# Nanobody variants against an alphaproteobacterial RNA 2',3'-cyclic phosphodiesterase

A histidine lying against the nanobody's long CDR3 loop stood out in a site rich in arginines. It belonged to the target, an RNA 2',3'-cyclic phosphodiesterase from Alphaproteobacteria. Every structure and every effect on binding described here was predicted by computation, and none was measured.

Target sequence: MSHRLFAALPVPDAVAERLLPLRTDLFGARWRQREHFHITLHFYGSVEIEMAEEIAQALEQVSQPMMQLQVDGVGWFGRKEPHLIHARIASDPALDELAEDCRRIARRLGLKTEARAFRPHITLAYCHHTPLADVMTWSETYQTLKTSSFMADEFHLYESFTGSRRQSRYQVQASYRLG

Starting nanobody: EVQLVESGGGLVQPGGSLRLSCAASGRTDSIAAMAWYRQAPGKGRELVAGITSNISIEYADSVKGRFTISRDNAKNTLYLQMNSLRPEDTAVYYCAAVLEDPDGMDMFDEEFFQYWGQGTLVTVSS

A model of the two together, with the target as the first chain:
């Protein structure tokens, strides 16, 4: 049996309460629900139980400080053909190092990884035929969004389930302290 | 813009095999993930199999061991080899694609995919 795993920071309720009102009447937007909000550190892919246990154990060795994080603005991916819209996380060197630690573990265990720049974000919606102009207008409306800083003092290893409901469901498999 | 065209559907007896193809055209060099979905009469669409540009493959439990997904990057074509077909595999099969995949863990949610083909019918009956 394979397990689809990713490491991520949870999104506190206070932050989510600032993000949920951004769900406006944007054509083609398929808005994510509160329970889908997270800040992805690394996606490990689908692995067998033995590898899942090795990932969970290796993540215990991650040693990074607690960090103050902040949502700072919004954006989208997909350039001229938007495919998702998101809240941006302000640059933080400790967050970058945490994501790199998670990626390095995947490499050490022999999992394939992509050399993608780490762009921390919270996904708000997937876009289905949403006009670029509409996404640009939405982005300009919320570009000045800033939340209060929040303390990240733990991260999780999540399992993602896809099934009869046609939407992902995430379950925490392990938790790790920062600091 | 990406266009997807499925082919290879048809009528087959239980236990038989079919190979579906999905030809992609347009901005195909940017495709990050592709998948096969199916929709049986009166049901919603469900994931059958998916594949990403970093060679992460997922199968629905109902097709594991019987179906094989593959992708020919030179031809920009996605395949589904379907063996040991059963009457419950009867459905319209759809190809889906997305150009960018920054998260990965949602890659097999239906809401994740931007582009869809028109489908090809597979009927498994005696």
């Amino acid at each position: 049996m394979s397990h689809r795993l990713f490491a991520a920071l949870p999104v506190p309720d206070a932050v989510a309460e600032r993000l949920l009102p951004l769900r406006t009447d944007l054509f083609g937007a398929r808005w994510r629900q509160r329970e889908h909000f997270h800040i992805t550190l690394h996606f490990y892919g689908s692995v067998e139980i033995e590898m899942a246990e090795e990932i969970a154990q290796a993540l215990e060795q991650v040693s990074q400080p607690m960090m103050q994080l902040q949502v700072d603005g919004v954006g989208w991916f997909g350039r001229k053909e938007p495919h998702l819209i998101h809240a941006r996380i302000a640059s933080d060197p400790a967050l970058d190092e945490l994501a790199e630690d998670c990626r390095r573990i995947a490499r050490r265990l022999g999992l394939k990884t992509e050399a993608r720049a780490f762009r921390p974000h919270i996904t708000l919606a997937y876009c289905h035929h949403t006009p670029l102009a509409d996404v640009m207008t939405w982005s300009e409306t919320y570009q000045t969004l800033k939340t209060s800083s929040f303390m990240a003092d733990e991260f999780h290893l999540y399992e993602s389930f896809t099934g009869s409901r046609r939407q992902s469901r995430y379950q925490v498999q392990a938790s790790y302290r920062l600091g | 813009e990406v266009q997807l065209v499925e082919s290879g559907g048809g009528l087959v007896q239980p236990g038989g095999s079919l190979r579906l193809s999905c030809a992609a055209s347009g901005r195909t060099d940017s495709i990050a993930a592709m998948a096969w979905y199916r929709q049986a009469p009166g049901k919603g669409r469900e994931l059958v199999a998916g594949i990403t540009s970093n060679i992460s493959i997922e199968y629905a439990d109902s097709v594991k061991g019987r179906f094989t997904i593959s992708r020919d990057n030179a031809k920009n074509t996605l395949y589904l080899q379907m063996n040991s077909l059963r009457p419950e595999d009867t459905a319209v099969y759809y190809c889906a694609a997305v150009l960018e995949d920054p998260d990965g863990m949602d890659m097999f949610d239906e809401e994740f995919f931007q582009y869809w083909g028109q489908g090809t019918l597979v009927t498994v009956s005696s």

Numbering ran sequentially along each chain, without an antibody scheme. The histidine, target His83, initially contacted binder Val98, Phe112 and Gln114, while acidic binder residues paired with target Arg4, Arg32 and Arg119. Each design was made from the best so far, the baseline, and compared with it.

## 1. Aspartate in place of Glu111

Binder Glu111, in CDR3, formed a salt bridge with target Arg32, lay against Arg30, and hydrogen-bonded to Gln167 and, through its backbone, His128. With aspartate there, the design ranked better and became the baseline. Asp111 kept those hydrogen bonds but moved its salt bridge to Arg30, which may have suited the shorter side chain.

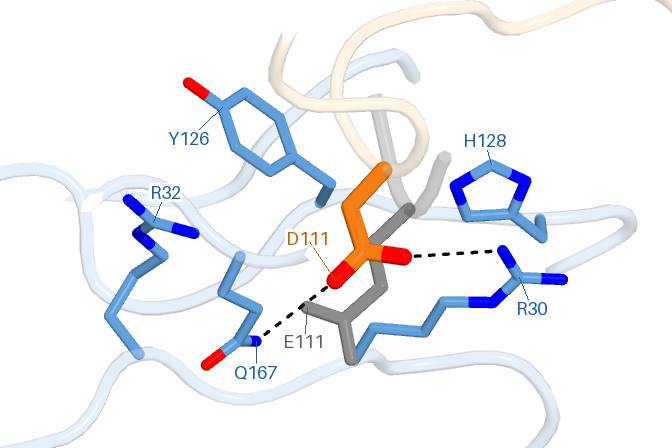
Aspartate (orange) in place of Glu111 (gray), with target Arg30, Arg32, His128 and Gln167 in blue. These views use one predicted model apiece and draw its polar contacts as dashes; the text counts only contacts that most of the models share.

## 2. Tryptophan in place of Asp111, arginine in place of Gln114

Binder Asp111 paired with target Arg30, while Gln114, also in CDR3, touched target His83 and hydrogen-bonded to the backbone of Glu81 and Pro82. The double replacement ranked far worse and was dropped. No reliable pose emerged, so contacts could not explain the result, and neither replacement could be blamed alone.

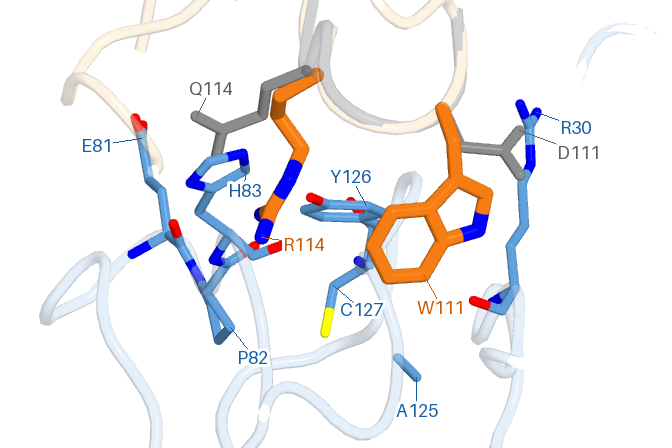
Tryptophan in place of Asp111 and arginine in place of Gln114, laid onto the baseline's pose near target Arg30, Glu81, His83 and Tyr126.

## 3. Arginine in place of Glu100, tryptophan in place of Asp111

In CDR3, Glu100 paired with target Arg119 and hydrogen-bonded to the Gly78 backbone, and Asp111 paired with target Arg30. This design ranked far worse, leaving the baseline unchanged. Arg100 reached target Glu114 but sat near the like charge of Arg116, while Trp111 lay against target Arg30 and Tyr126 through His128. Removing two acids from an arginine-rich interface was probably costly, though their shares were not separated.

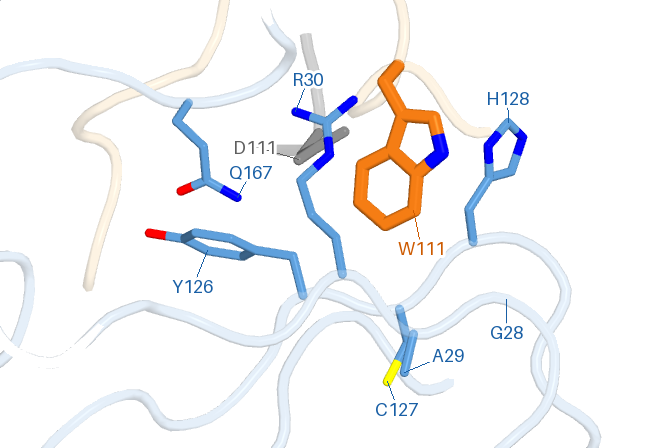
Tryptophan in place of Asp111, with target Arg30, Tyr126, Cys127 and His128.

## 4. Serine in place of Asn54

Binder Asn54, in CDR2, only grazed target Lys112 and Glu114. Serine left the ranking about the same and was not kept. It rested against Glu114, a contact that apparently added little.

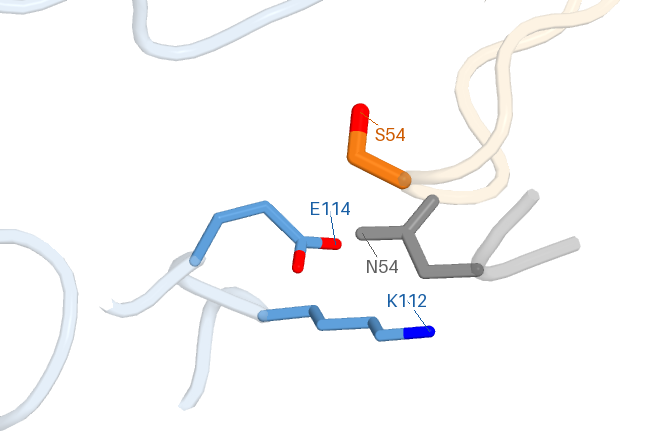
Serine in place of Asn54, with target Lys112 and Glu114.

## 5. Methionine in place of Phe108, tyrosine in place of Phe113

In CDR3, Phe108 leaned on target Arg4 and Thr162, and Phe113 brushed target His128. The pair ranked about level with the baseline, which stood. Met108 retained the Arg4 contact, and the Tyr113 backbone hydrogen-bonded to His128. Both replacements were fairly conservative, perhaps explaining the even result.

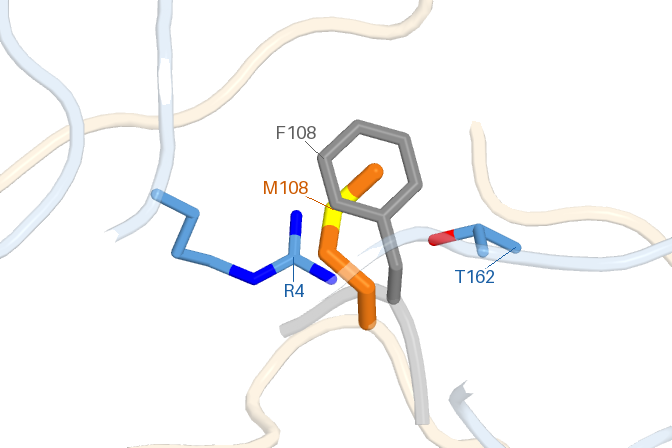
Methionine in place of Phe108, with target Arg4 and Thr162.

## 6. Lysine in place of Ser53

Ser53 of CDR2 hydrogen-bonded to target Glu114. The ranking hardly moved with lysine, so serine stayed. Despite its opposite charge, Lys53 only skimmed Glu114, and the lost hydrogen bond seemed dispensable.

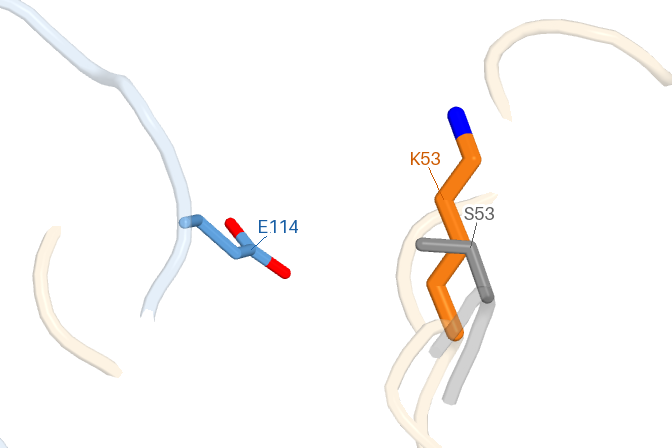
Lysine in place of Ser53, with target Glu114.

## 7. Leucine in place of Gln114

Binder Gln114 bonded to the backbone of target Glu81 and Pro82 and rested on His83. Leucine ranked worse and was discarded. It made only marginal contact with target Cys127, and binder Phe112 also lost its packing against His83. Leucine's side chain cannot form hydrogen bonds, so the amide had probably anchored this end of CDR3.

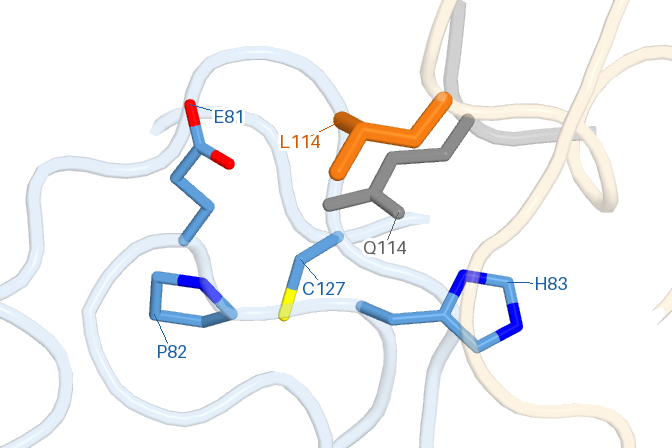
Leucine in place of Gln114, with target Glu81, Pro82, His83 and Cys127.

## 8. Glycine in place of Phe108

The ring of binder Phe108 lay against target Arg4 and Thr162. Without it, the design ranked far better and became the baseline. Gly108 itself scarcely met the target, but binder Glu110 gained contact with target Arg166, and Asp111 now paired with Arg166 as well as Arg30. Less bulk or a freer backbone may have let the loop settle against these arginines.

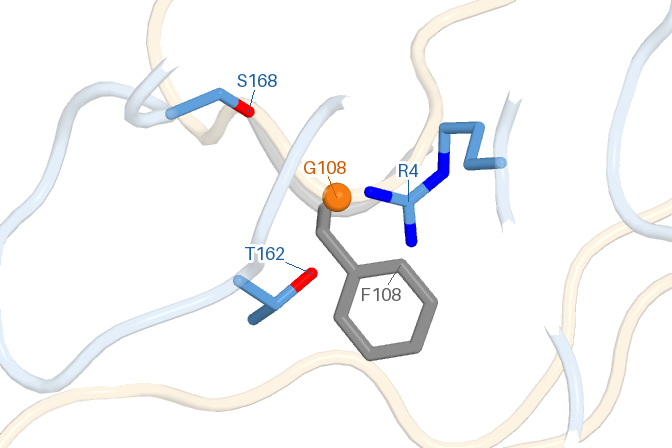
Glycine in place of Phe108, with target Arg4, Thr162 and Ser168.

## 9. Serine in place of Asn54, alongside Gly108

In this baseline, binder Asn54 rested against target Glu114. Serine again ranked about the same and was not adopted. It added a hydrogen bond to Glu114, which suggested that bonding to this glutamate counted for little.

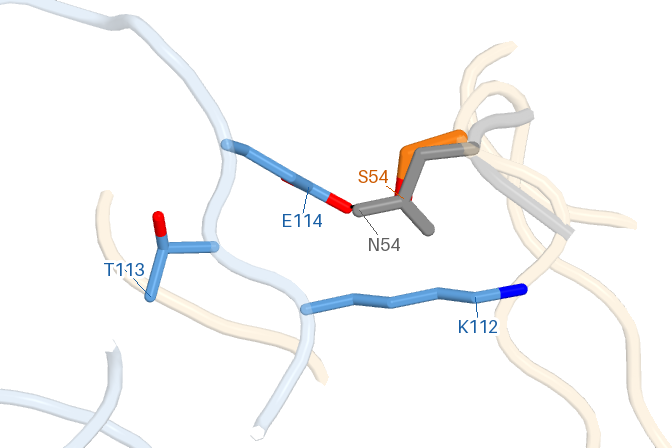
Serine in place of Asn54, with target Lys112, Thr113 and Glu114.

## 10. Alanine in place of Pro102, serine in place of Asp111

Pro102 of CDR3 sat against target Phe77 and Leu84, while binder Asp111 bridged target Arg30 and Arg166. The ranking was essentially unchanged, and the baseline stayed. The proline's packing and the salt bridges disappeared, but Ala102 made a backbone hydrogen bond to target Arg116, and Ser111 kept its contacts with target Tyr126 and His128. Either the lost contacts were inessential or other changes offset them.

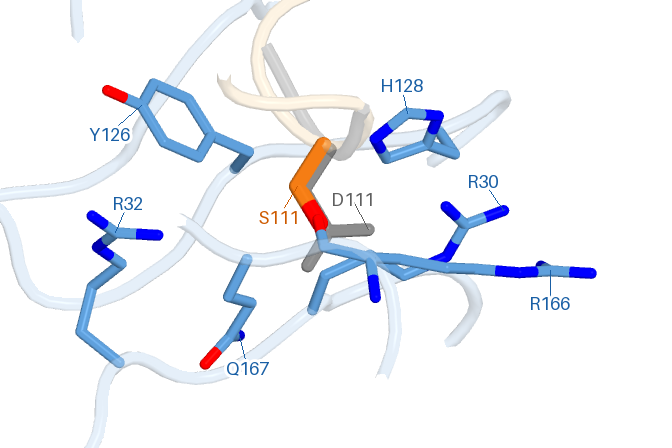
Serine in place of Asp111, with target Arg30, Tyr126, His128 and Arg166.

## 11. Arginine in place of Ser56, glutamate in place of Gly108

Ser56 of CDR2 lightly touched target Lys112, and binder Gly108 skirted target Arg4, Thr162, Arg166 and Ser168. Together the replacements ranked worse and were dropped. Arg56 met target Phe43, and Glu108 paired with Arg4 and bonded to Thr162, but binder Asp103, Asp106 and Asp109 all lost contacts. A side chain at 108 may have disturbed the loop, although Arg56 could also have been responsible.

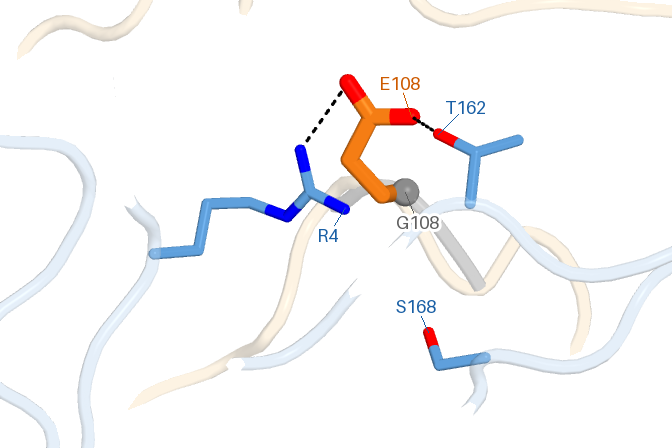
Glutamate in place of Gly108, with target Arg4, Thr162 and Ser168.

## 12. Valine in place of Met105, asparagine in place of Asp111

Met105 of CDR3 by now only brushed target Arg4 and Phe43, while binder Asp111 paired with target Arg30 and Arg166. This design roughly tied with the baseline and was not carried forward. Val105 grazed Phe43, and Asn111 hydrogen-bonded to Arg30 and kept the backbone bond to target His128. A small, neutral polar residue again seemed tolerable at 111.

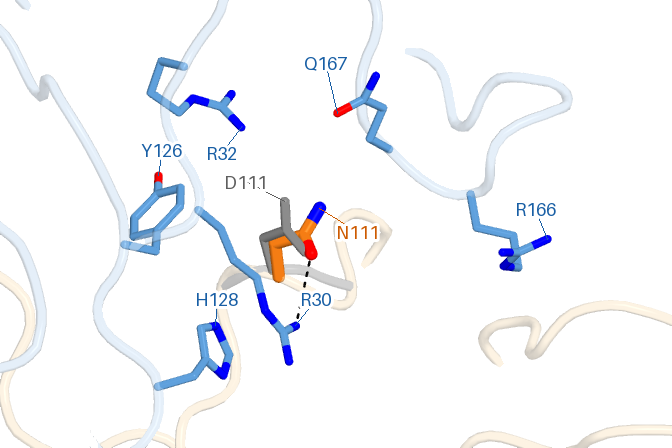
Asparagine in place of Asp111, with target Arg30, His128 and Arg166.

## 13. Aspartate in place of Glu58, glycine in place of Asp103

Glu58 of CDR2 paired with target Arg4 and touched Ser46, and Asp103 of CDR3 hydrogen-bonded to target His121 and Thr123. The combination ranked better, and both replacements entered the baseline. Asp58 kept the salt bridge and added a hydrogen bond to Ser46. Gly103 gave up the aspartate's bonds, while neighbouring Pro102 gained contact with target His83. Either the shorter acid or a more relaxed loop could have produced the gain.

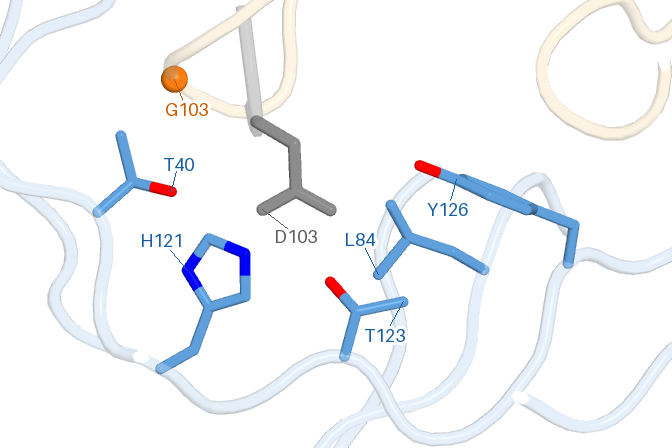
Glycine in place of Asp103, with target Thr40, His121 and Thr123.

## 14. Serine in place of Met105

Binder Met105 had only a glancing contact with target Phe43. The serine design ranked worse, so methionine remained. Ser105 touched Phe43 just as lightly, and its direct contacts did not explain the drop. Binder Pro102 shifted from target His83 to His121, so a hydrophobic residue at 105, whether methionine or valine, may have helped shape the loop.

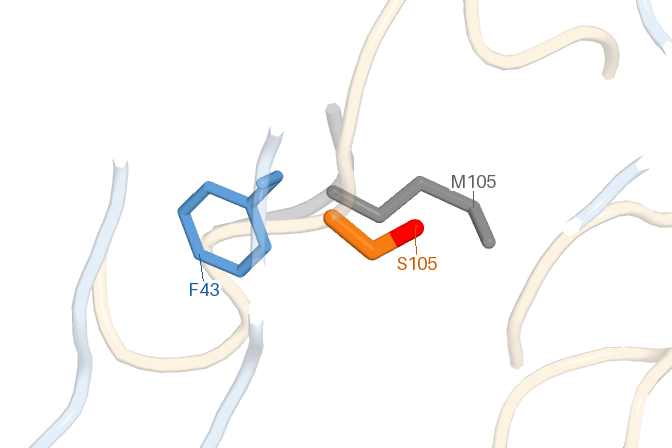
Serine in place of Met105, with target Phe43.

## 15. Tyrosine in place of Gly103

Binder Gly103 lay just within reach of target Thr40 and Phe43. Tyrosine ranked worse and was not kept. It pressed against target Phe77, Phe118, Arg119 and His121 and bonded to the backbone of Ala117 through Arg119. Meanwhile, binder Gln114 switched its bond from target Glu81 to Pro82. Fitting the ring may have displaced the loop at a cost that outweighed the added contacts.

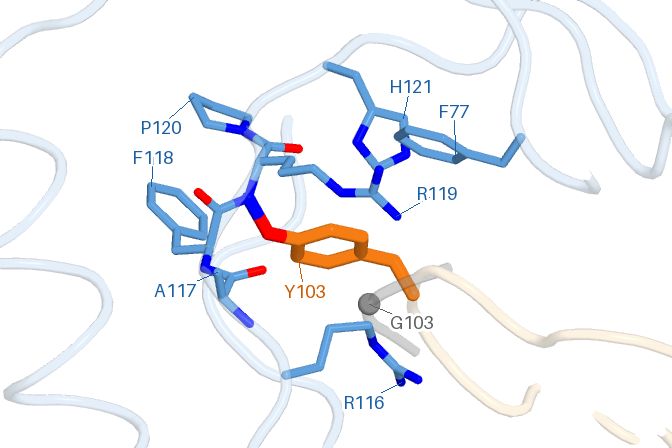
Tyrosine in place of Gly103, with target Phe77, Phe118, Arg119 and His121.

## The final design and the target's preferences

Design 13 was the best overall and ranked far better than the start, with a confidently predicted interface. It carried aspartate in place of Glu58 and Glu111, and glycine in place of Asp103 and Phe108.

Final nanobody: EVQLVESGGGLVQPGGSLRLSCAASGRTDSIAAMAWYRQAPGKGRELVAGITSNISIDYADSVKGRFTISRDNAKNTLYLQMNSLRPEDTAVYYCAAVLEDPGGMDMGDEDFFQYWGQGTLVTVSS

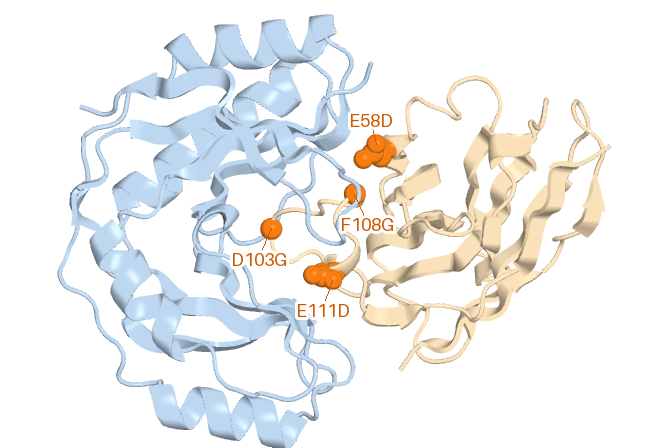
The whole final complex, with the target pale blue, the binder pale orange and side chains that differ from the start as orange spheres.

The predictions favored an acidic binder facing the target's arginines. Binder Asp58 and Asp106 paired with target Arg4, Glu100 with Arg119, Asp101 with Arg116, Asp109 with Arg32, and Asp111 with Arg30 and Arg166. At binder position 111, aspartate outranked glutamate, and serine or asparagine appeared tolerable in paired replacements. Around target His83, the modelled interface used packing from binder Val98, Pro102 and Phe112, plus a hydrogen-bonding amide at 114.

Within CDR3, the predictions also favored glycine at 108, little bulk at 103 and probably a hydrophobic side chain at 105. The replacements at CDR2 positions 53 and 54 mattered little. The rankings argued against leucine at 114, serine at 105, tyrosine at 103, arginine at 56 with glutamate at 108, and especially tryptophan at 111 combined with a new CDR3 arginine. Room for the loop to fit appeared to matter more for predicted binding than extra contacts from larger side chains.